Binding this site on YheE, a protein from Bacillaceae, meant covering a helical surface where nonpolar and aromatic side chains lay among acidic ones, next to strands and a polar loop. A nanobody had to bury the greasy parts without leaving nearby charges stripped of water and unpaired. The structures and binding effects described here all came from computation, and none was measured.

The target sequence: MITHFQQKEIDRSIPDGKWSISFFHNKKRCTGYYHKNGDITWVNAPEDHEEDIKAIVHDLMLYHVYEDHDPNH

The starting nanobody: QVQLQESGGGLVQAGGSLRLSCAGSGRTGSLSRMAWFRQAPGKEREFVSSINLSSGRTVYRDSVKGRFTIARDNAANAVYLQMNSLKPEDTAVYYCAAAETPLTFSYWGQGTQVTVSS

The predicted pose of the binder on its target:
Amino acid sequence: MITHFQQKEIDRSIPDGKWSISFFHNKKRCTGYYHKNGDITWVNAPEDHEEDIKAIVHDLMLYHVYEDHDPNH
Amino acid sequence: QVQLQESGGGLVQAGGSLRLSCAGSGRTGSLSRMAWFRQAPGKEREFVSSINLSSGRTVYRDSVKGRFTIARDNAANAVYLQMNSLKPEDTAVYYCAAAETPLTFSYWGQGTQVTVSS
């Protein structure tokens, strides 16, 4: 469904999201902002299967937030 | 408002198994996710596993994958954590948690102690 999921915590200069996210769906790059409350603001939205894709993104973000091995915690 | 009650903790030898239960009561219809966290003495609370209550999709911390299984019983408003091949490092207080949104767990149980002896 999606590949090459990436996330980056946003510095304070970006007003609306906590993380930027990117991934590929159907060979097209999708991008957006993931908010702490779980809302996603798309910049380049998936063309189809958006609800299934959101479910996968939520799990990936949950894993990142709670299981991240970043030494800065 | 949601109340959570854990049970099933105890003392077990390494290599053994335990099954934790968490019963939810109150306004459980708004919950999207339930999870297990744990906290060992002197350590920060850490995520163990979660389940999406609508889809059944699960997430596991890497160190428990293949040993622990989370399952739901939506009719009983409950989740379970089957813990197999237990190790002394699994020793902790295990907390049930629930969330109305995908990342923020707002409801917490009081915890159940799991002690794994070598």

Residues are numbered sequentially along each chain, not by an antibody scheme, and every mutation belongs to the binder.

In the starting model, the binder's R33 (CDR1) and R57 (CDR2) formed salt bridges with target D59. Framework F37 and F47, CDR2 V59 and CDR3 F105 shared the target patch of L62, Y63 and Y66. Framework R61 paired with target E67, while binder D62 hydrogen-bonded to target Y63. From CDR3, T101, P102 and L103 reached toward the target's loop and strands.

The first mutant combined R33T with R57I and underperformed the starting design in silico. Besides pairing with target D59, R33 had rested against target L62 and R57 against target I56. The mutant could not be placed reliably, plausibly because neither replacement could balance the aspartate's charge.

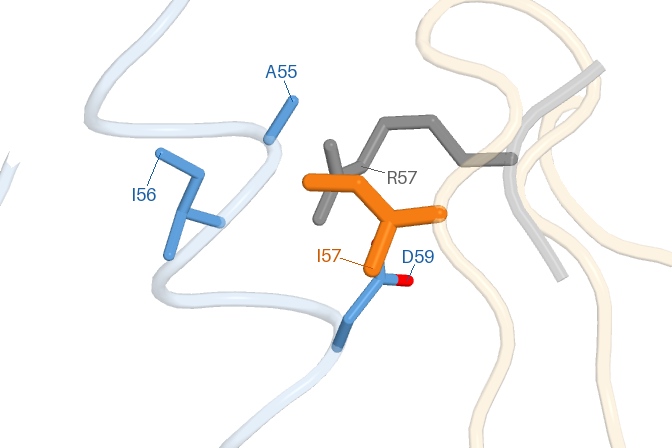
R57I near target A55, I56 and D59, with the old side chain gray, the new one orange and target residues blue. Each close-up shows one of several predicted models, with close polar atoms joined by dashes; some don't hold up in repeat predictions, and the text doesn't count them.

S55T with T104E brought a predicted gain and became the best design so far. In CDR3, T104 had only grazed target K36, whereas the longer, acidic glutamate lay against that lysine and formed a salt bridge. CDR2 position 55 had no lasting contact in either form. The charge pair offered a likely explanation, although the mutations were not separated.

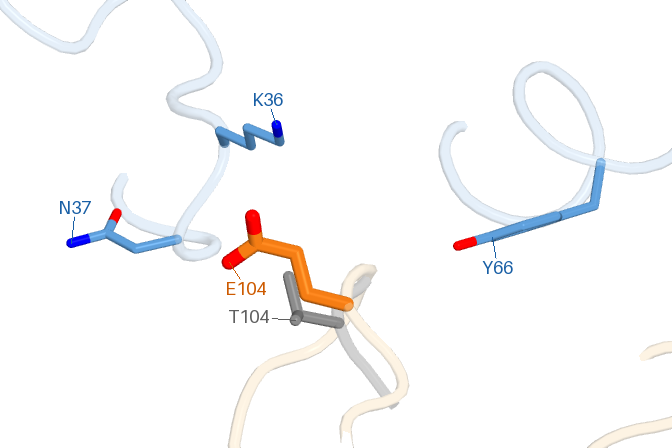
T104E with target K36, N37 and Y66.

For T101V with L103D, the predicted effect was strongly negative. T101 had just brushed target N37, but L103 had nestled among target W19, Y34, M61 and L62, with a backbone hydrogen bond to target Y66. No dependable binding mode emerged. Burying a carboxylate in that nonpolar pocket would be costly, making L103D the likelier culprit.

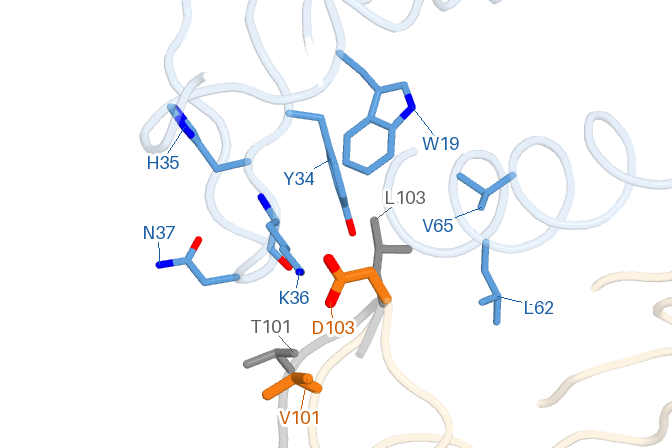
L103D and T101V with target W19, Y34, N37 and L62.

S32N, in CDR1, was superior by the score and was carried forward. Neither serine nor asparagine touched the target consistently. Next door, binder R33 gained a hydrogen bond to the backbone of target H58, while binder E104 lost its salt bridge to target K36 but still lay against it. The benefit may have been indirect, through a shift in the loop that presented R33.

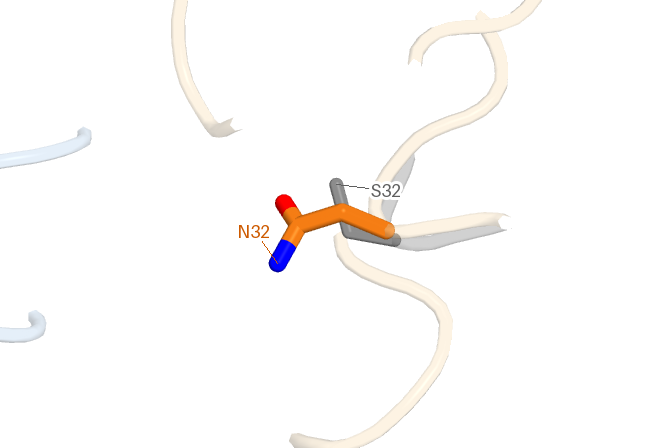
S32N, with no target residue close enough to draw.

L103E produced a large predicted loss. The leucine's fit against target W19, Y34, M61 and L62 gave way to an uncertain placement of the whole binder. Glutamate reaches farther than aspartate but carries the same charge, and this single mutation suggested that the pocket could not compensate for taking it out of water.

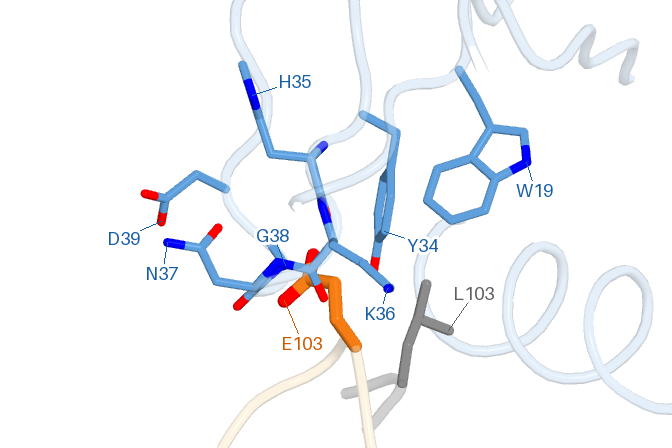
L103E laid onto the earlier design's pose, near target W19, Y34 and K36.

The mutant carrying L103V and F105W fell far short in silico. L103 had filled the pocket, and F105 had covered target L62 and Y66; their replacements yielded no trustworthy complex. Both were still hydrophobic, which pointed to shape: valine may have left a gap, tryptophan may have crowded the helix, or both.

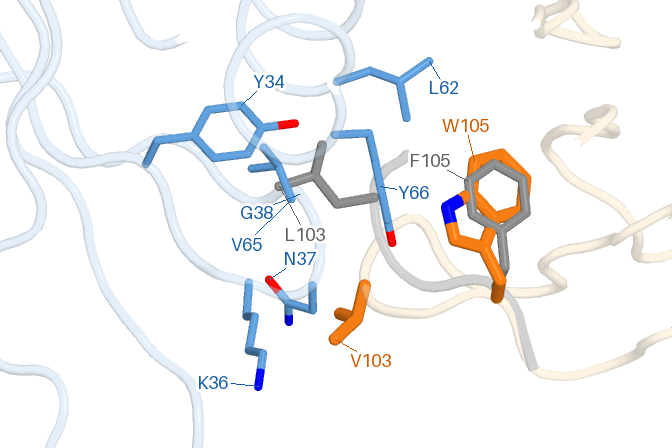
L103V and F105W laid onto the earlier design's pose, near target Y34, L62, V65 and Y66.

V59Y together with E104D was far inferior by the score. The binder's compact V59 had sat against target D59, L62 and Y63, and its E104 against target K36. The new arrangement was unresolved. A tyrosine ring might have been too bulky for the helix face and an aspartate too short for the lysine, but their shares could not be assigned.

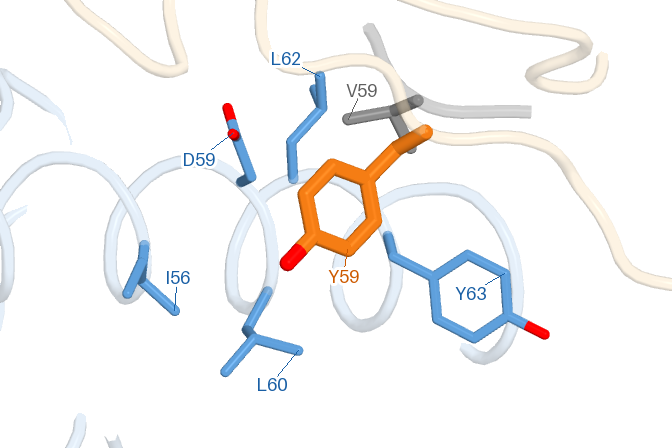
V59Y with target D59, L62 and Y63.

E104D alone had a negative predicted effect. The aspartate lost the contact with target K36 and merely skimmed target Y66. Since the charge was unchanged, glutamate's extra methylene apparently mattered for reach. The milder loss here also implied that V59Y had added harm in the preceding mutant.

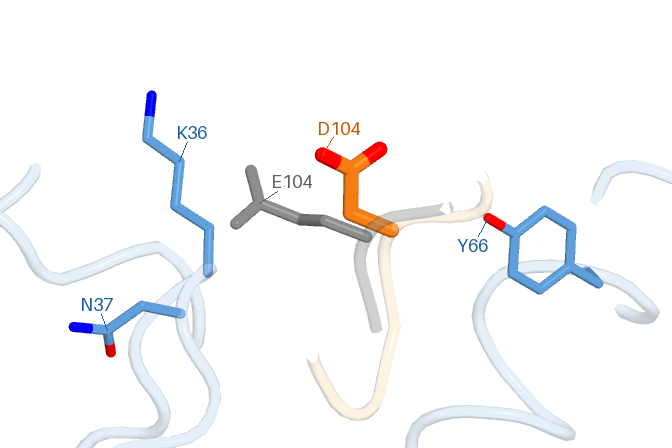
E104D with target K36, N37 and Y66.

Pairing T101V with E104D led to a large predicted loss. In the best design so far, these positions leaned on target N37 and K36, respectively, but the mutant found no convincing fit. It fared worse than E104D alone, suggesting a cost from valine, which resembles threonine in shape but lacks a hydroxyl to suit the polar loop.

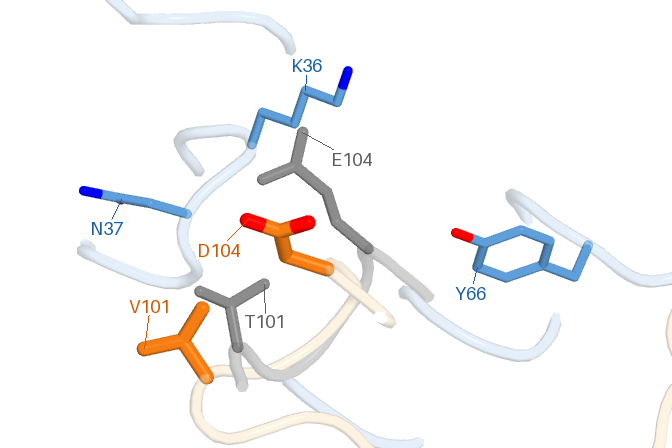
E104D and T101V with target K36, N37 and Y66.

S50K, in CDR2, underperformed by a wide margin in silico. The small serine had made only glancing contact with target L62, and with lysine the binder's position became uncertain. A long, charged side chain probably had neither room nor a partner there.

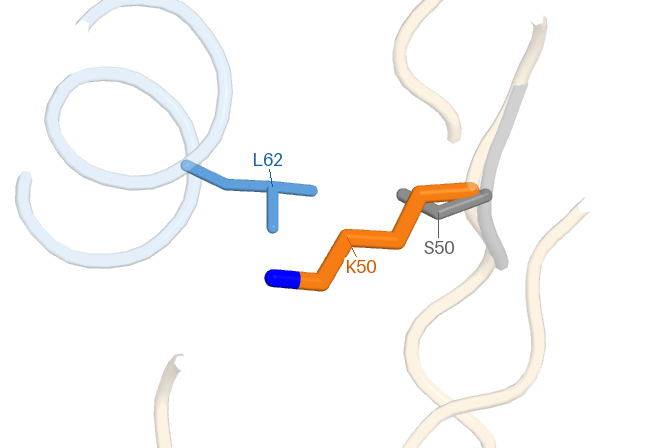
S50K laid onto the earlier design's pose, beside target L62.

The predicted effect of T101I with P102G was sharply negative. T101 had met target N37, and the P102 ring had lain against target G38 and H58. No reliable complex remained to inspect. Glycine would remove both that ring and its restraint on CDR3, while isoleucine would bring nonpolar bulk to a polar loop, so either could have contributed.

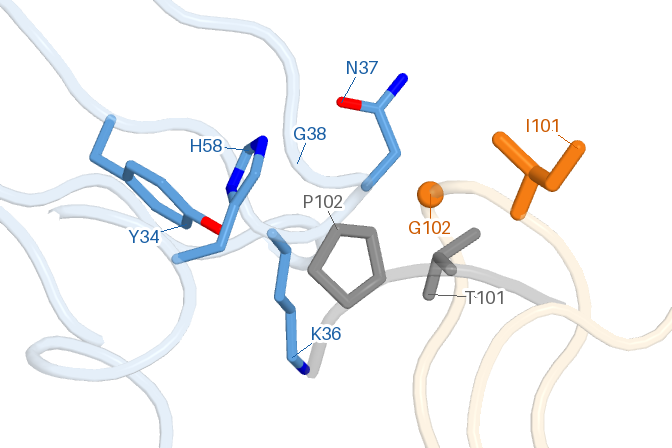
P102G and T101I laid onto the earlier design's pose, near target N37, G38 and H58.

L31I with T101S proved much inferior by the score. CDR1 position 31 had no persistent target contact before or after, and serine kept only a faint touch on target N37. Elsewhere, binder R33 lost its hydrogen bond to the target H58 backbone, and binder R57 no longer lay snugly against target D59. Two conservative mutations thus seemed to disturb contacts beyond their own positions.

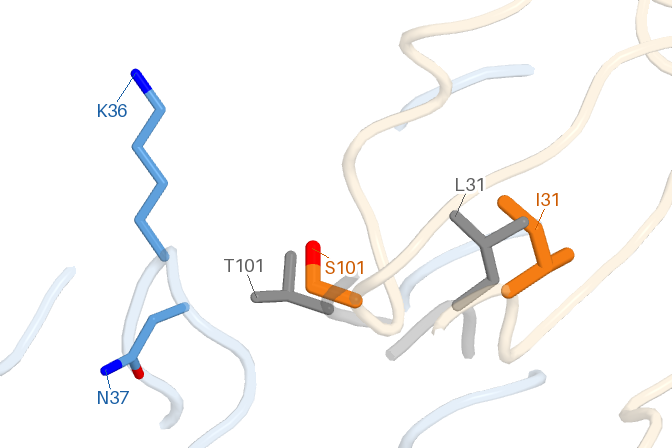
T101S and L31I with target K36 and N37.

By itself, T101S gave a predicted loss. Contact with target N37 again faded, and the bond from binder R33 to target H58 again disappeared. Serine kept the hydroxyl but lacked the methyl, so together with the valine result it suggested that both parts of threonine were useful. L31I had apparently deepened the previous loss, for reasons its own contacts did not reveal.

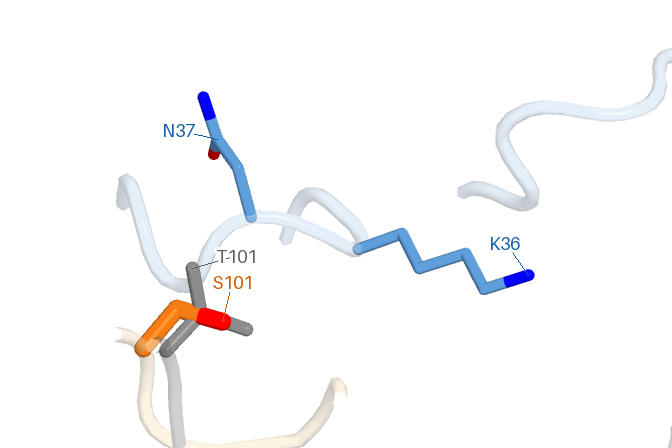
T101S with target K36 and N37.

R33L combined with F105I underperformed severely in silico. R33 had engaged target H58, D59 and L62, and the F105 ring had covered target L62 and Y66. The mutant's binding mode was undetermined. Leucine could supply neither the salt bridge nor the side-chain hydrogen bond, and isoleucine offered no flat aromatic face, though neither mutation was tested alone.

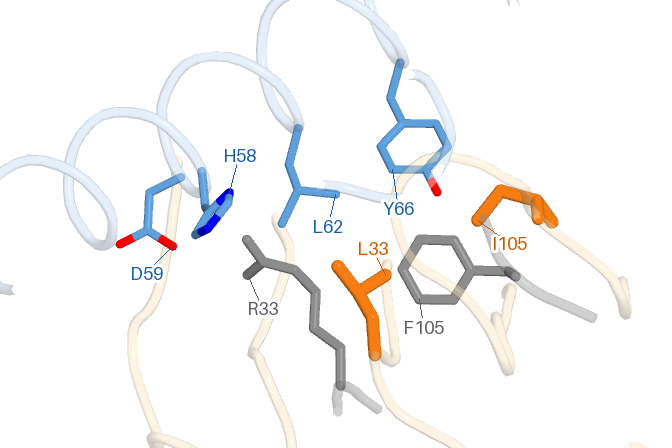
R33L and F105I with target H58, D59, L62 and Y66.

A large predicted loss followed T58R with L103F. In CDR2, T58 had scarcely reached target D59, while L103 had occupied the nonpolar pocket. Although arginine could in principle pair with that aspartate, no credible complex formed in the model. Either enlarged side chain might have upset the fit.

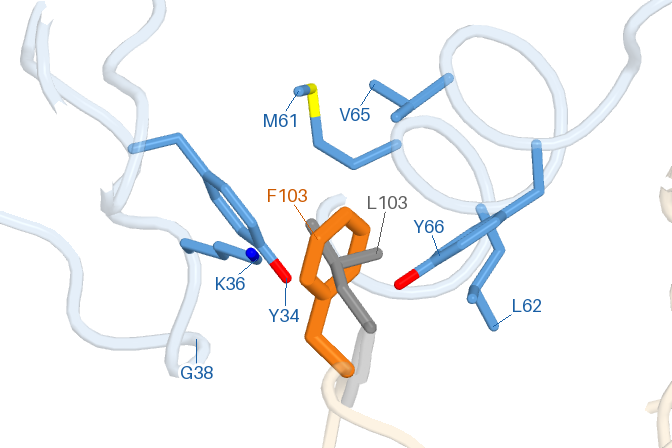
L103F with target Y34, M61, L62, V65 and Y66.

R33F with R57K had a strongly negative predicted effect. Both arginines had paired with target D59, and R57 had also stretched along target A55 and I56. The mutant could not be positioned with any assurance. Phenylalanine removed one charge, and lysine kept the other without arginine's broad hydrogen-bonding group, plausibly weakening the hold on the aspartate.

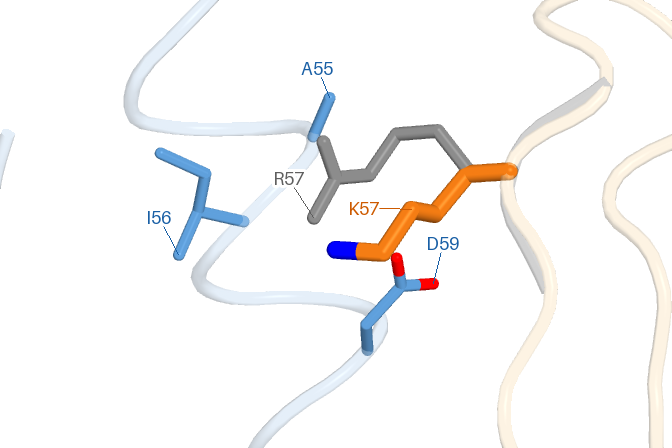
R57K laid onto the earlier design's pose, near target A55, I56 and D59.

S50H was markedly inferior by the score. Where serine had lightly touched target L62, histidine left the complex poorly defined. Histidine is mostly neutral and differs from lysine in shape, so their shared result suggested a lack of space at this position.

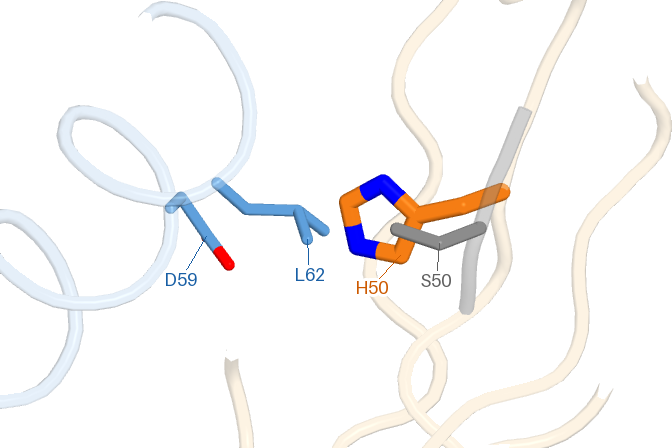
S50H with target D59 and L62.

On its own, L103F caused a large predicted loss. The ring kept leucine's pocket neighbors and also pressed against target K36, V65 and Y66, but the backbone hydrogen bond to Y66 vanished. Binder R33 lost its bond to target H58, and binder R57 came away from target A55 and I56. The bigger side chain seemed to gain local contact by displacing the rest of the binder, and could have accounted for the loss seen with T58R.

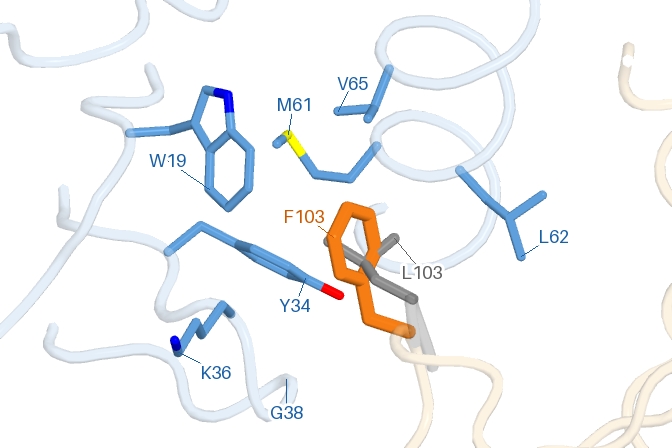
L103F with target W19, Y34, K36, M61, L62 and V65.

N52A with L53I outperformed the best design so far in silico, and both mutations were kept. Neither CDR2 position maintained contact with the target before or after, so the contacts did not explain the gain. A change in the loop's preferred shape was one possibility.

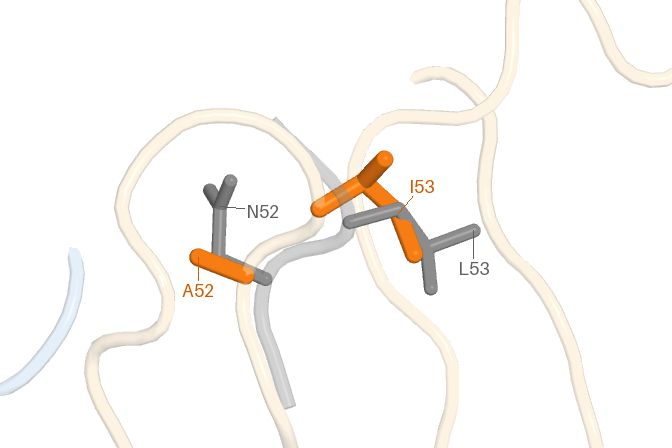
N52A and L53I, with no target residue close enough to draw.

That mutant was the best overall, carrying S32N, N52A, L53I, S55T and T104E. It was far superior to the start by the score, although its predicted interface was only moderately certain.

Its sequence: QVQLQESGGGLVQAGGSLRLSCAGSGRTGSLNRMAWFRQAPGKEREFVSSIAISTGRTVYRDSVKGRFTIARDNAANAVYLQMNSLKPEDTAVYYCAAAETPLEFSYWGQGTQVTVSS

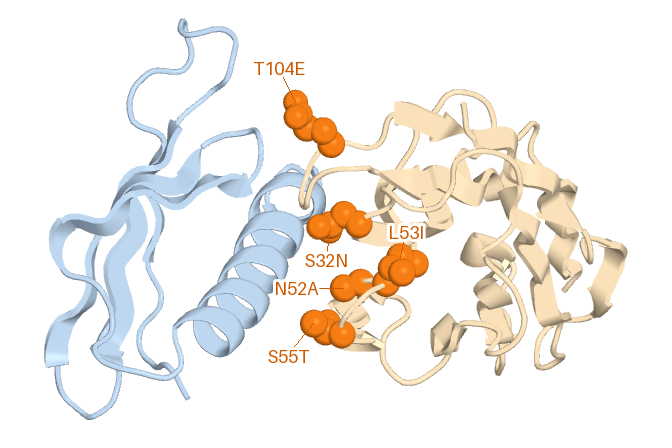
The whole final complex, with the target pale blue, the binder pale orange and side chains that differ from the start as orange spheres.

For this target, the predictions favored leucine at binder position 103, in the pocket of target W19, Y34, M61 and L62, and arginines at binder positions 33 and 57 around target D59. Along the target's loop, they favored the binder's threonine at 101, proline at 102 and glutamate at 104. Binder F37, F47, V59 and F105 covered the nonpolar helix face, with R61 and D62 supplying polar contacts, although none of these was varied alone. The predictions argued against acidic or larger side chains at binder position 103, bulk at 50 and probably 59, and shortening 101 or 104. Modelled gains came from leaving the core intact, reaching target K36 and adjusting CDR1 and CDR2 residues outside the direct interface.